Q: What chemical problem does this site on Aspergillus methylisocitrate lyase pose for a nanobody?

A: The surface is mostly helical and mixes charged side chains with aromatic and aliphatic ones. A binder has to cover the greasy parts without leaving nearby charges stripped of water and unpaired. Every structure and outcome here is a prediction, and none rests on a binding measurement.

Q: Both chains are numbered sequentially, with no antibody scheme, and all changes are in the binder.

The target: MPLHTCPTDKPLDLGLWDYLTNTEGLHGSHDDPRFEMAKHQFGDAAKNFKIQHHKARMYYHEAKSEGIVEEEMSFERWSQVNMPALQMALREFQYKKDQLVQVGLMIYGPGYHERMERGAHESATKAAADDGFFS

The starting nanobody: QVQLQESGGGLVQAGGSLRLSCAASGSDFRILGMGWYRQAPGKQRELVAAITRKGKPDYANSVKGRFTISRDNAANTVYLQMNSLKPEDTAVYYCNVFVLLNRSNFRDYWGQGTQVTVSS

Here is the predicted structure of the unmutated complex.
């Protein structure tokens, strides 16, 4: 699902957590342990991605300021080669997010999908308006 | 290869101080940025402080004013002076060093970790 891609060129926005985990008012089992587990696993992956991304950004900026990285080398391209922990963290984050969505759809049905779609649109609109990283 | 030796952890009462050290050794590489991360039980690792090769520091908000990062480039060593310690500072502290290997390969390396325990 492409609605919620978090590219490596932006920090993780924890607002994504809010709309992916908000099931208030949805028809379905309250506090379902499968959904709670998926939320926990997604939260762990998101936090690790945020850490790896911040580390990679710091090091990329330092490498650029030292003049040892080509001027036109983007962070995304540089990090794909030089920061394998970030690439692993991104894959795990995307995987756990997809799992959370699947579990949410299974338990709460189409209302969860609609809420998720609205939240992703609002998050993307906010990021574009702020001209900032996806944090 | 880069080898990291961490030291300075331990048990201290709240309000106390500790100084962590991390010395990097090896050959045929340049050390660029260095920093300290921490991980409390059941939590994700988080940045505490980082310092560039030229000595510009950066800190997590939770430690600003209490912790000071510094480095000795001749000794390839980074320090973390931790003052006014609180129980919530209890964690395993890891150093991380950013290295240029030969002319084109960047890598970062982690220390083994040192335990800091702050009793109330």
């Amino acid at each position: 699902m492409p609605l919620h891609t978090c590219p490596t060129d932006k920090p993780l926005d924890l607002g994504l957590w809010d709309y992916l985990t908000n099931t208030e008012g949805l028809h379905g089992s309250h506090d379902d342990p499968r959904f709670e587990m998926a939320k926990h696993q997604f939260g762990d992956a998101a936090k690790n991605f945020k850490i790896q991304h911040h580390k990679a950004r710091m090091y990329y900026h330092e490498a650029k300021s030292e003049g040892i990285v080509e001027e036109e080398m983007s962070f995304e391209r540089w990090s794909q080669v030089n920061m394998p922990a970030l690439q692993m963290a991104l894959r795990e984050f995307q995987y756990k997010k997809d799992q959370l969505v699947q579990v949410g759809l299974m338990i709460y049905g189409p209302g969860y999908h609609e809420r998720m779609e609205r939240g992703a649109h609002e998050s993307a609109t906010k990021a574009a308006a702020d001209d900032g990283f996806f944090s | 290869q880069v080898q990291l030796q961490e030291s300075g952890g331990g048990l201290v009462q709240a309000g106390g101080s500790l100084r962590l050290s991390c010395a990097a050794s090896g050959s045929d590489f340049r050390i660029l940025g260095m920093g300290w991360y921490r991980q409390a039980p059941g939590k994700q690792r988080e940045l505490v402080a980082a310092i560039t090769r030229k000595g510009k520091p950066d800190y997590a908000n939770s430690v600003k004013g209490r912790f000071t990062i510094s480095r000795d480039n001749a000794a390839n060593t980074v320090y973390l002076q931790m003052n006014s310690l609180k129980p919530e500072d209890t964690a395993v502290y890891y150093c991380n060093v950013f290295v240029l290997l030969n002319r084109s390969n960047f890598r970062d390396y982690w220390g083994q970790g040192t335990q800091v325990t702050v009793s109330s």

With that as the current lead, what does Pro57 to Thr in CDR2 do?

A: It comes out behind in the prediction. Neither residue holds a steady contact with the target, yet binder Tyr37 leaves target Lys55, and binder Phe106 loses its backbone hydrogen bond to target Asn82. Any effect is presumably indirect.

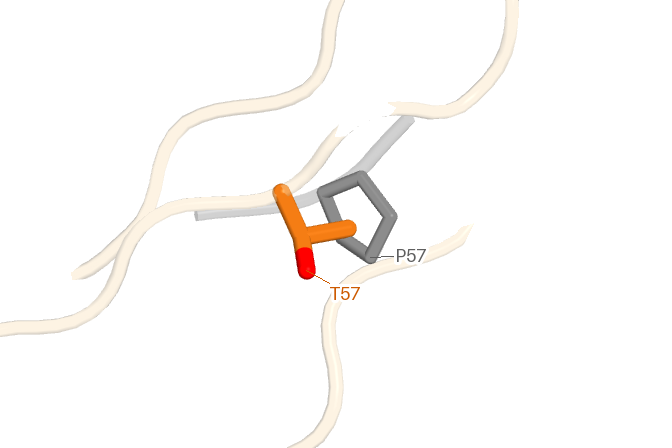
Pro57 to Thr, with no target residue near enough to draw; close-ups show the old side chain in gray, the new in orange and target residues in blue. The close-ups each come from a single predicted structure, whose polar contacts are dashed; the text goes by what most predictions agree on, which may be fewer bonds.

Q: And Arg107 to Gly, in CDR3?

A: The prediction puts it far behind, with no reliable pose. The arginine only grazes target Val81, so contacts explain little. Glycine may loosen the loop that presents neighbouring Phe106.

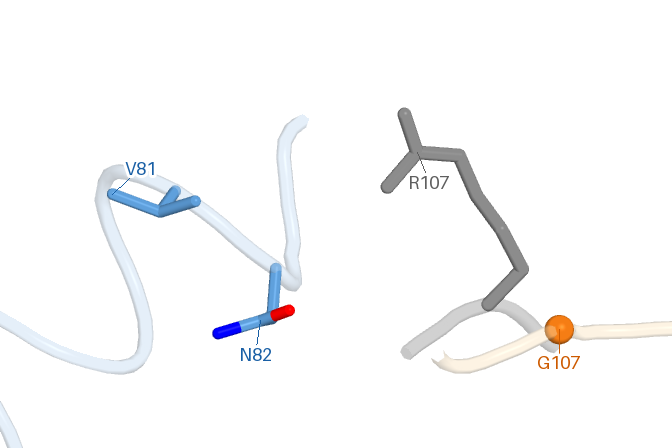
Arg107 to Gly, with target Val81 and Asn82.

Q: What about Phe98 to Trp with Asp108 to Tyr, both in CDR3?

A: This mutant falls far behind and cannot be placed with confidence. In the current lead, Phe98 lies against target Tyr59, Ala63, Trp78 and Met83, while Asp108 forms a salt bridge with target Lys55. Crowding or the lost charge pair could be responsible.

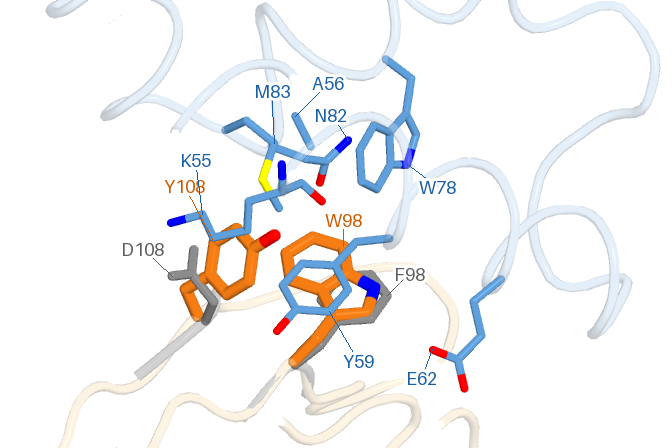
Phe98 to Trp and Asp108 to Tyr, with target Lys55, Tyr59, Trp78 and Met83.

Q: How does Phe106 to Leu fare?

A: It lands far behind, without a dependable pose. The phenylalanine nestles among target Ala63, Ile68, Val69, Trp78 and Asn82. Leucine is also hydrophobic, so the ring's size and flat shape probably matter.

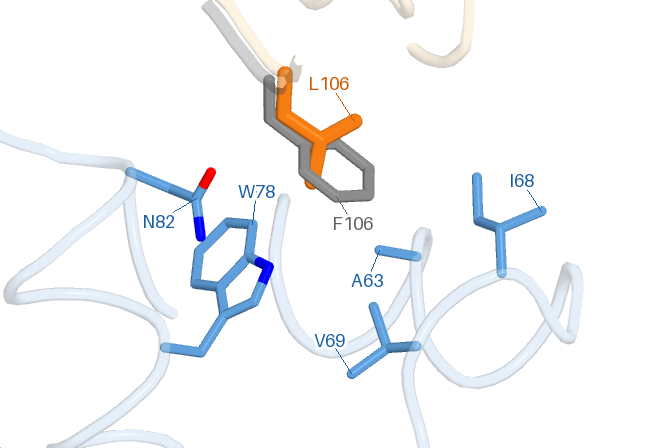
Phe106 to Leu, with target Ala63, Ile68, Val69, Trp78 and Asn82.

Q: Gly33 to Ala, in CDR1?

A: That comes out behind, and its pose is uncertain. The glycine's backbone hydrogen-bonds to target Glu62. Alanine could in principle do the same, so this contact does not explain the result.

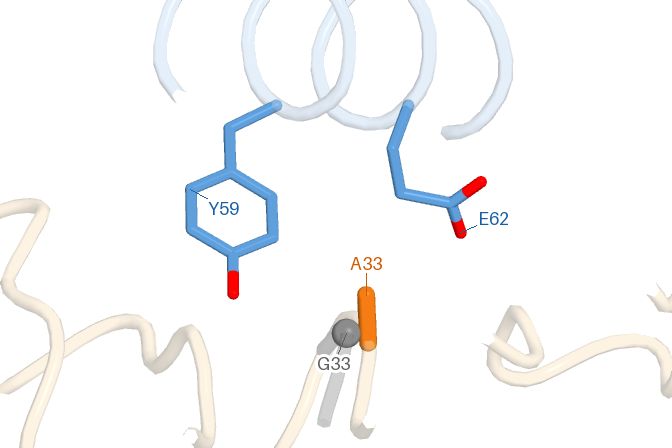
Gly33 to Ala, with target Tyr59 and Glu62.

Q: Suppose Asn102 to Ser, in CDR3, accompanies Phe106 to Leu.

A: The pair trails far behind, again with no trustworthy pose. Asn102 has no lasting contact with the target. Leu106 alone is enough for such a setback, and the serine does not rescue it.

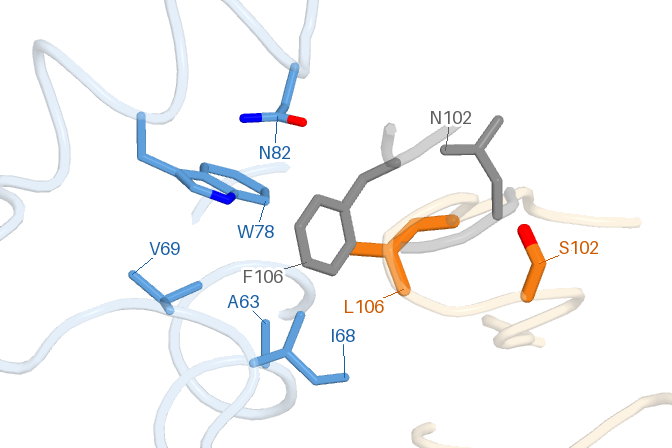
Asn102 to Ser and Phe106 to Leu, with target Ile68, Val69 and Trp78.

Q: What happens with Phe98 to Ile?

A: It ends up far behind in the prediction, and no clear pose emerges. Isoleucine branches right beside the backbone, which may suit the space by target Tyr59 and Trp78 poorly.

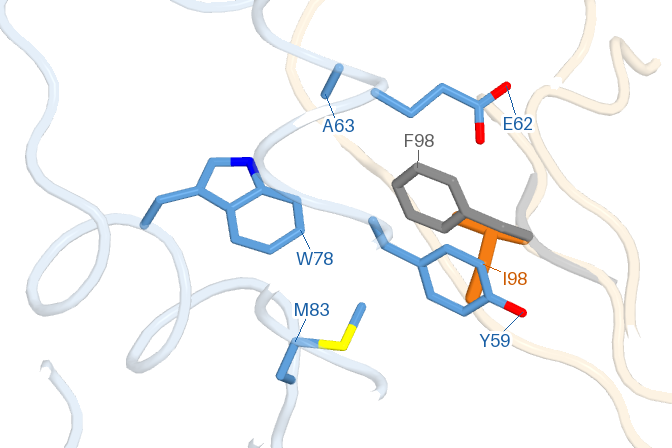
Phe98 to Ile, with target Tyr59, Ala63, Trp78 and Met83.

Q: And Asp58 to Glu, in CDR2?

A: This one comes out ahead in the prediction and becomes the current lead. The aspartate has no steady partner, whereas the glutamate hydrogen-bonds to target His54. An extra methylene apparently brings the same charge within reach.

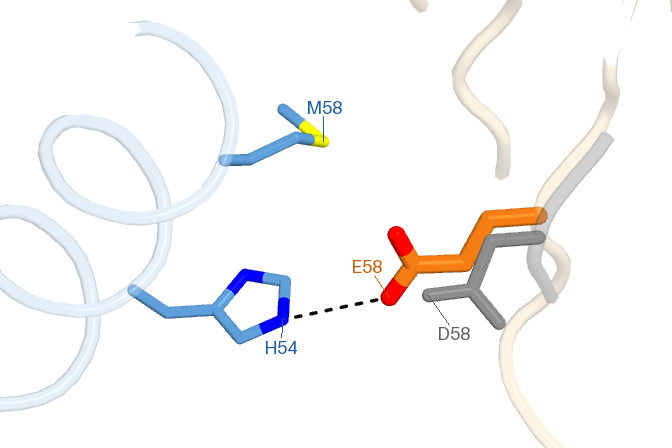
Asp58 to Glu, with target His54 and Met58.

Q: With Glu58 carried forward, what of Lys54 to Arg in CDR2 plus Phe106 to Tyr?

A: Together they drop far behind. Where the lysine only brushes target Glu66, the arginine forms a salt bridge with it and hydrogen-bonds to target Ser65. Tyr106 hydrogen-bonds to target Trp78 but gives up Ala63, Val69 and the backbone bond to Asn82. The binder also shifts, so the new polar contacts may not repay the lost fit, though neither change is isolated.

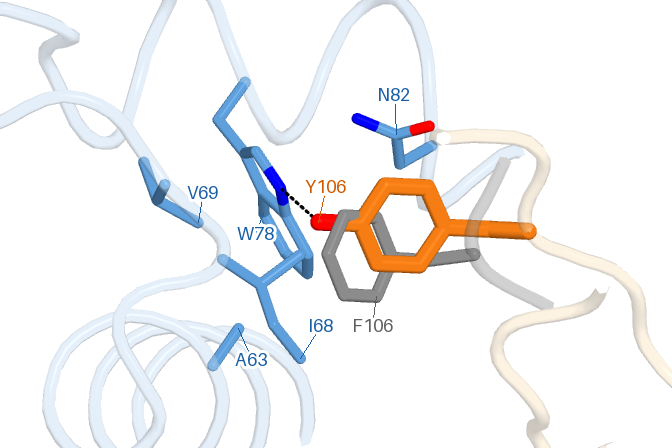
Phe106 to Tyr, with target Ala63, Ile68, Val69, Trp78 and Asn82.

Q: Leu32 to Asp in CDR1, with Asn96 to Tyr in CDR3?

A: The prediction leaves this mutant far behind. Leu32 rests on target Ile68, but the aspartate sits near target Glu62 and Glu66, where like charges should repel. Tyr96 trades a hydrogen bond to target Tyr59 for packing on Met58. The pose moves and binder Glu58 loses target His54. Either change could contribute.

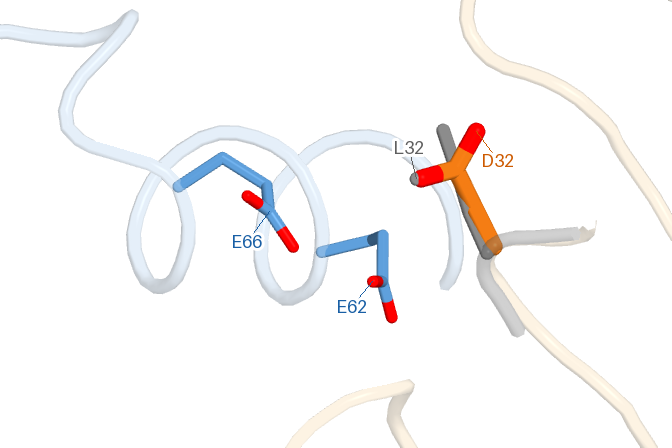
Leu32 to Asp, with target Glu62 and Glu66.

Q: How about Leu32 to Tyr with Lys54 to Asp?

A: Far behind is where it lands, with no settled pose. A larger ring replaces the leucine on target Ile68, and an acid replaces the lysine near target Glu66. Poor fit and repulsion are both plausible.

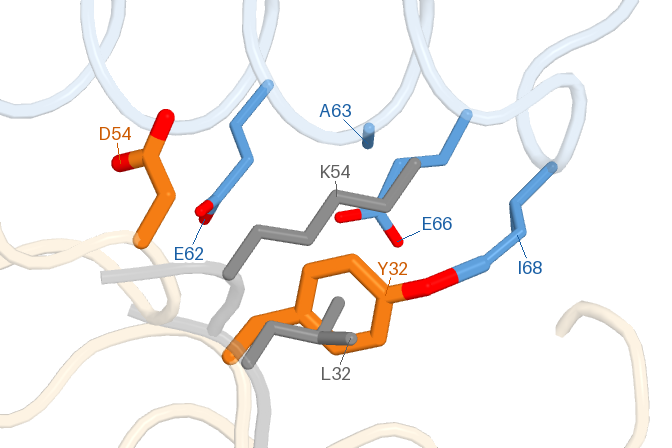
Leu32 to Tyr and Lys54 to Asp, with target Glu62, Glu66 and Ile68.

Q: What does Phe98 to Gly do?

A: It comes out behind, though it keeps a pose. The ring's packing disappears, and the glycine's backbone hydrogen-bonds to target Tyr59. Binder Phe106 picks up target Tyr59 and Met83 while leaving Ala63, perhaps partly filling the vacancy.

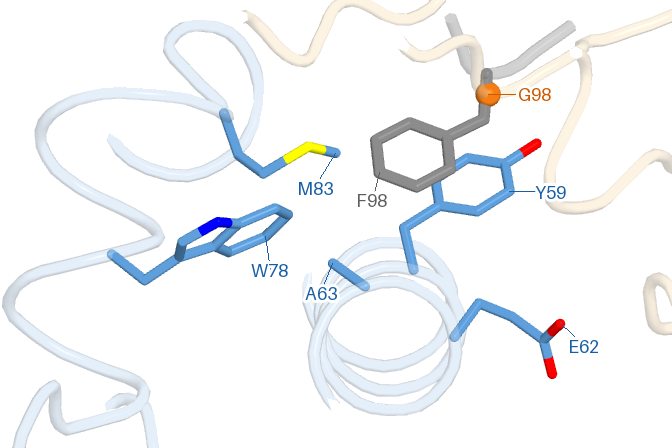
Phe98 to Gly, with target Tyr59, Ala63, Trp78 and Met83.

Q: And Lys54 to Tyr?

A: This change sends the design far behind. The tyrosine leans on target Glu62 and the binder shifts, breaking the bond from its Gly33 to that glutamate. A positive charge may be useful beside these acids even with little direct contact.

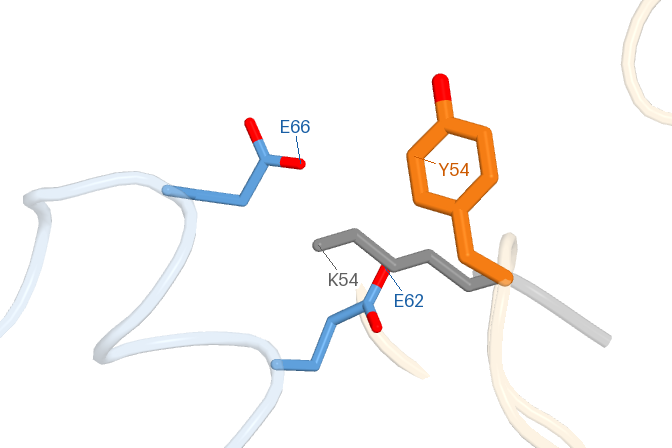
Lys54 to Tyr, with target Glu62 and Glu66.

Q: Asn96 to Lys together with Phe106 to Trp?

A: They come out far behind in the prediction, with no credible pose. Lysine replaces a hydrogen-bond partner of target Tyr59 with a long, charged chain, and tryptophan may overfill the space by target Val69 and Trp78. Their effects cannot be separated.

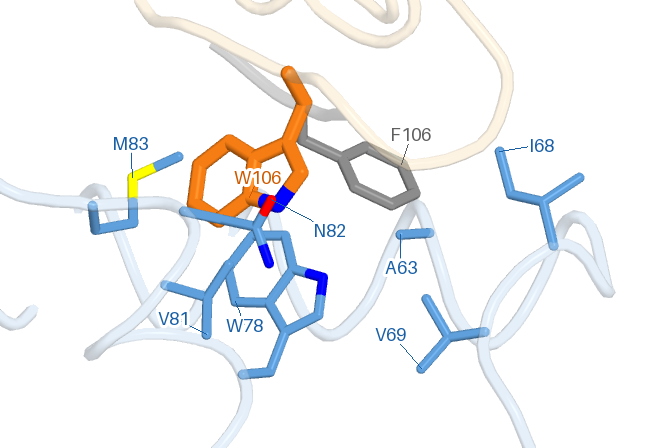
Phe106 to Trp, with target Ile68, Val69, Trp78 and Asn82.

Q: What about Arg30 to His, in CDR1?

A: It falls behind the current lead. The arginine's salt bridge to target Glu66 gives way to glancing contact with Glu66 and Ile68, and the binder repositions. The shorter, mostly neutral histidine seems to give up that attraction without adequate compensation.

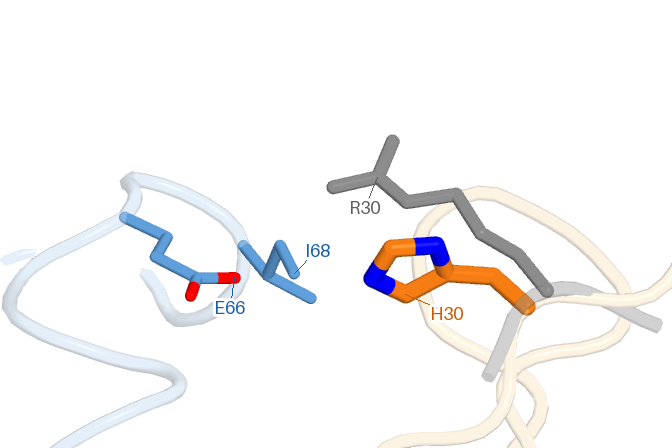
Arg30 to His, with target Glu66 and Ile68.

Q: And Arg30 to Ile with Gly33 to Ile?

A: The prediction has it about level, so the current lead stays. Ile30 holds no steady contact, while Ile33 exchanges the backbone bond to target Glu62 for packing against Met58, Tyr59 and Glu62. That packing may offset the lost salt bridge. Evidently position 33 can accommodate a sizeable side chain in this combination.

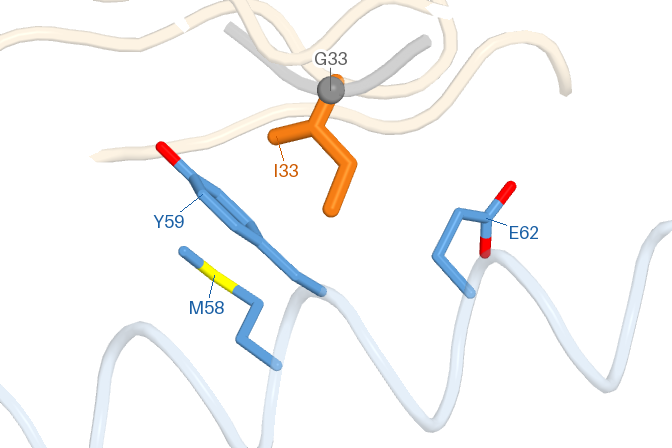
Gly33 to Ile, with target Met58, Tyr59 and Glu62.

Q: How does Leu32 to Lys with Phe98 to Leu turn out?

A: It comes out far behind, and its placement is unreliable. A charge replaces the hydrophobic contact with target Ile68, while the side chain beside target Tyr59 and Trp78 shrinks. This pair cannot show which matters more.

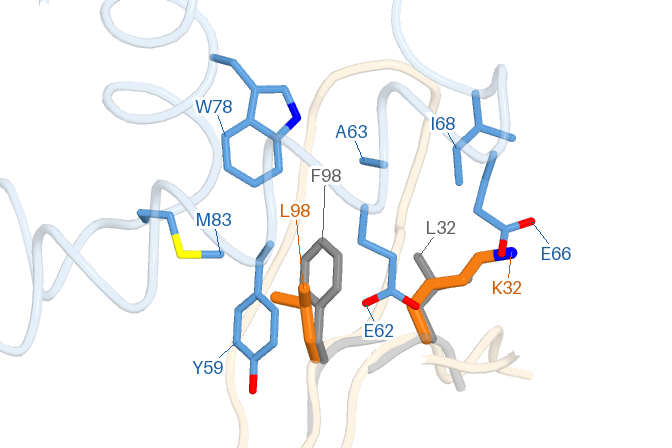
Leu32 to Lys and Phe98 to Leu, with target Tyr59, Ile68 and Trp78.

Q: And Pro57 to Thr with Phe98 to Leu?

A: This mutant moves ahead in the prediction and becomes the current lead. Thr57 just reaches target Met58, and Leu98 keeps target Tyr59 and Trp78 while releasing Ala63 and Met83. The binder settles differently: its Leu32 moves from target Ile68 to Ala63, its Met34 backbone bonds to target Tyr59, and its Tyr37 bonds to target Gln52. Thr57 alone falls behind on the starting design, and Leu98 is never tried alone, so neither earns separate credit.

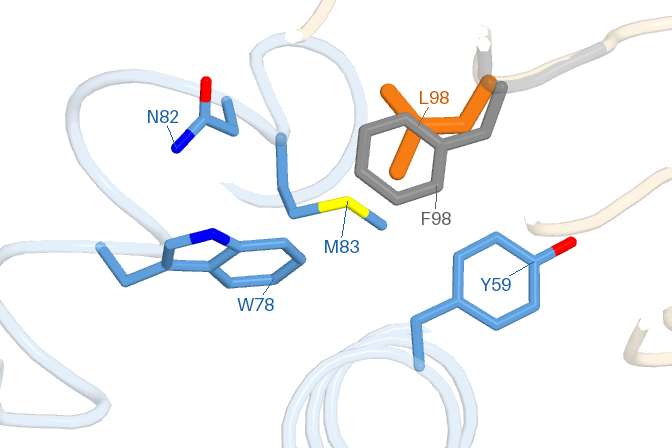
Phe98 to Leu, with target Tyr59, Trp78, Asn82 and Met83.

Q: Which design is best overall?

A: That one, carrying Pro57 to Thr, Asp58 to Glu and Phe98 to Leu. It is far ahead of the start in the prediction, with moderate confidence in its interface.

Its sequence: QVQLQESGGGLVQAGGSLRLSCAASGSDFRILGMGWYRQAPGKQRELVAAITRKGKTEYANSVKGRFTISRDNAANTVYLQMNSLKPEDTAVYYCNVLVLLNRSNFRDYWGQGTQVTVSS

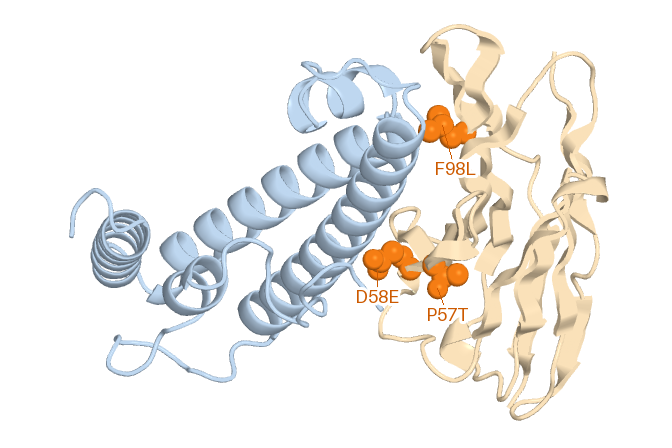
The final complex, with the target pale blue, the binder pale orange and the side chains that differ from the start as orange spheres.

Q: So what does this target want from a binder?

A: The predictions favor hydrophobic CDR3 side chains of particular shapes: phenylalanine at 106 against target Val69, Trp78 and Asn82, and at 98 either phenylalanine or, alongside Thr57, leucine against target Tyr59 and Trp78. Binder Leu32 and Leu100 cover target Ala63 and Ile68.

In CDR2 they favor positive charge, with Arg53 and Lys54 pairing with target Glu66 in the final model, and the longer acid at 58, beside target His54 and Met58. The framework contributes too, through binder Tyr37 and Leu47 on target Gln52 and Lys55, and a salt bridge from binder Lys43 to target Asp44.

On their own, leucine at 106, isoleucine or glycine at 98, glycine at 107, tyrosine at 54, histidine at 30 and alanine at 33 are all disfavored. Acids facing target Glu62 and Glu66 also look worth avoiding, though that evidence comes only from paired changes.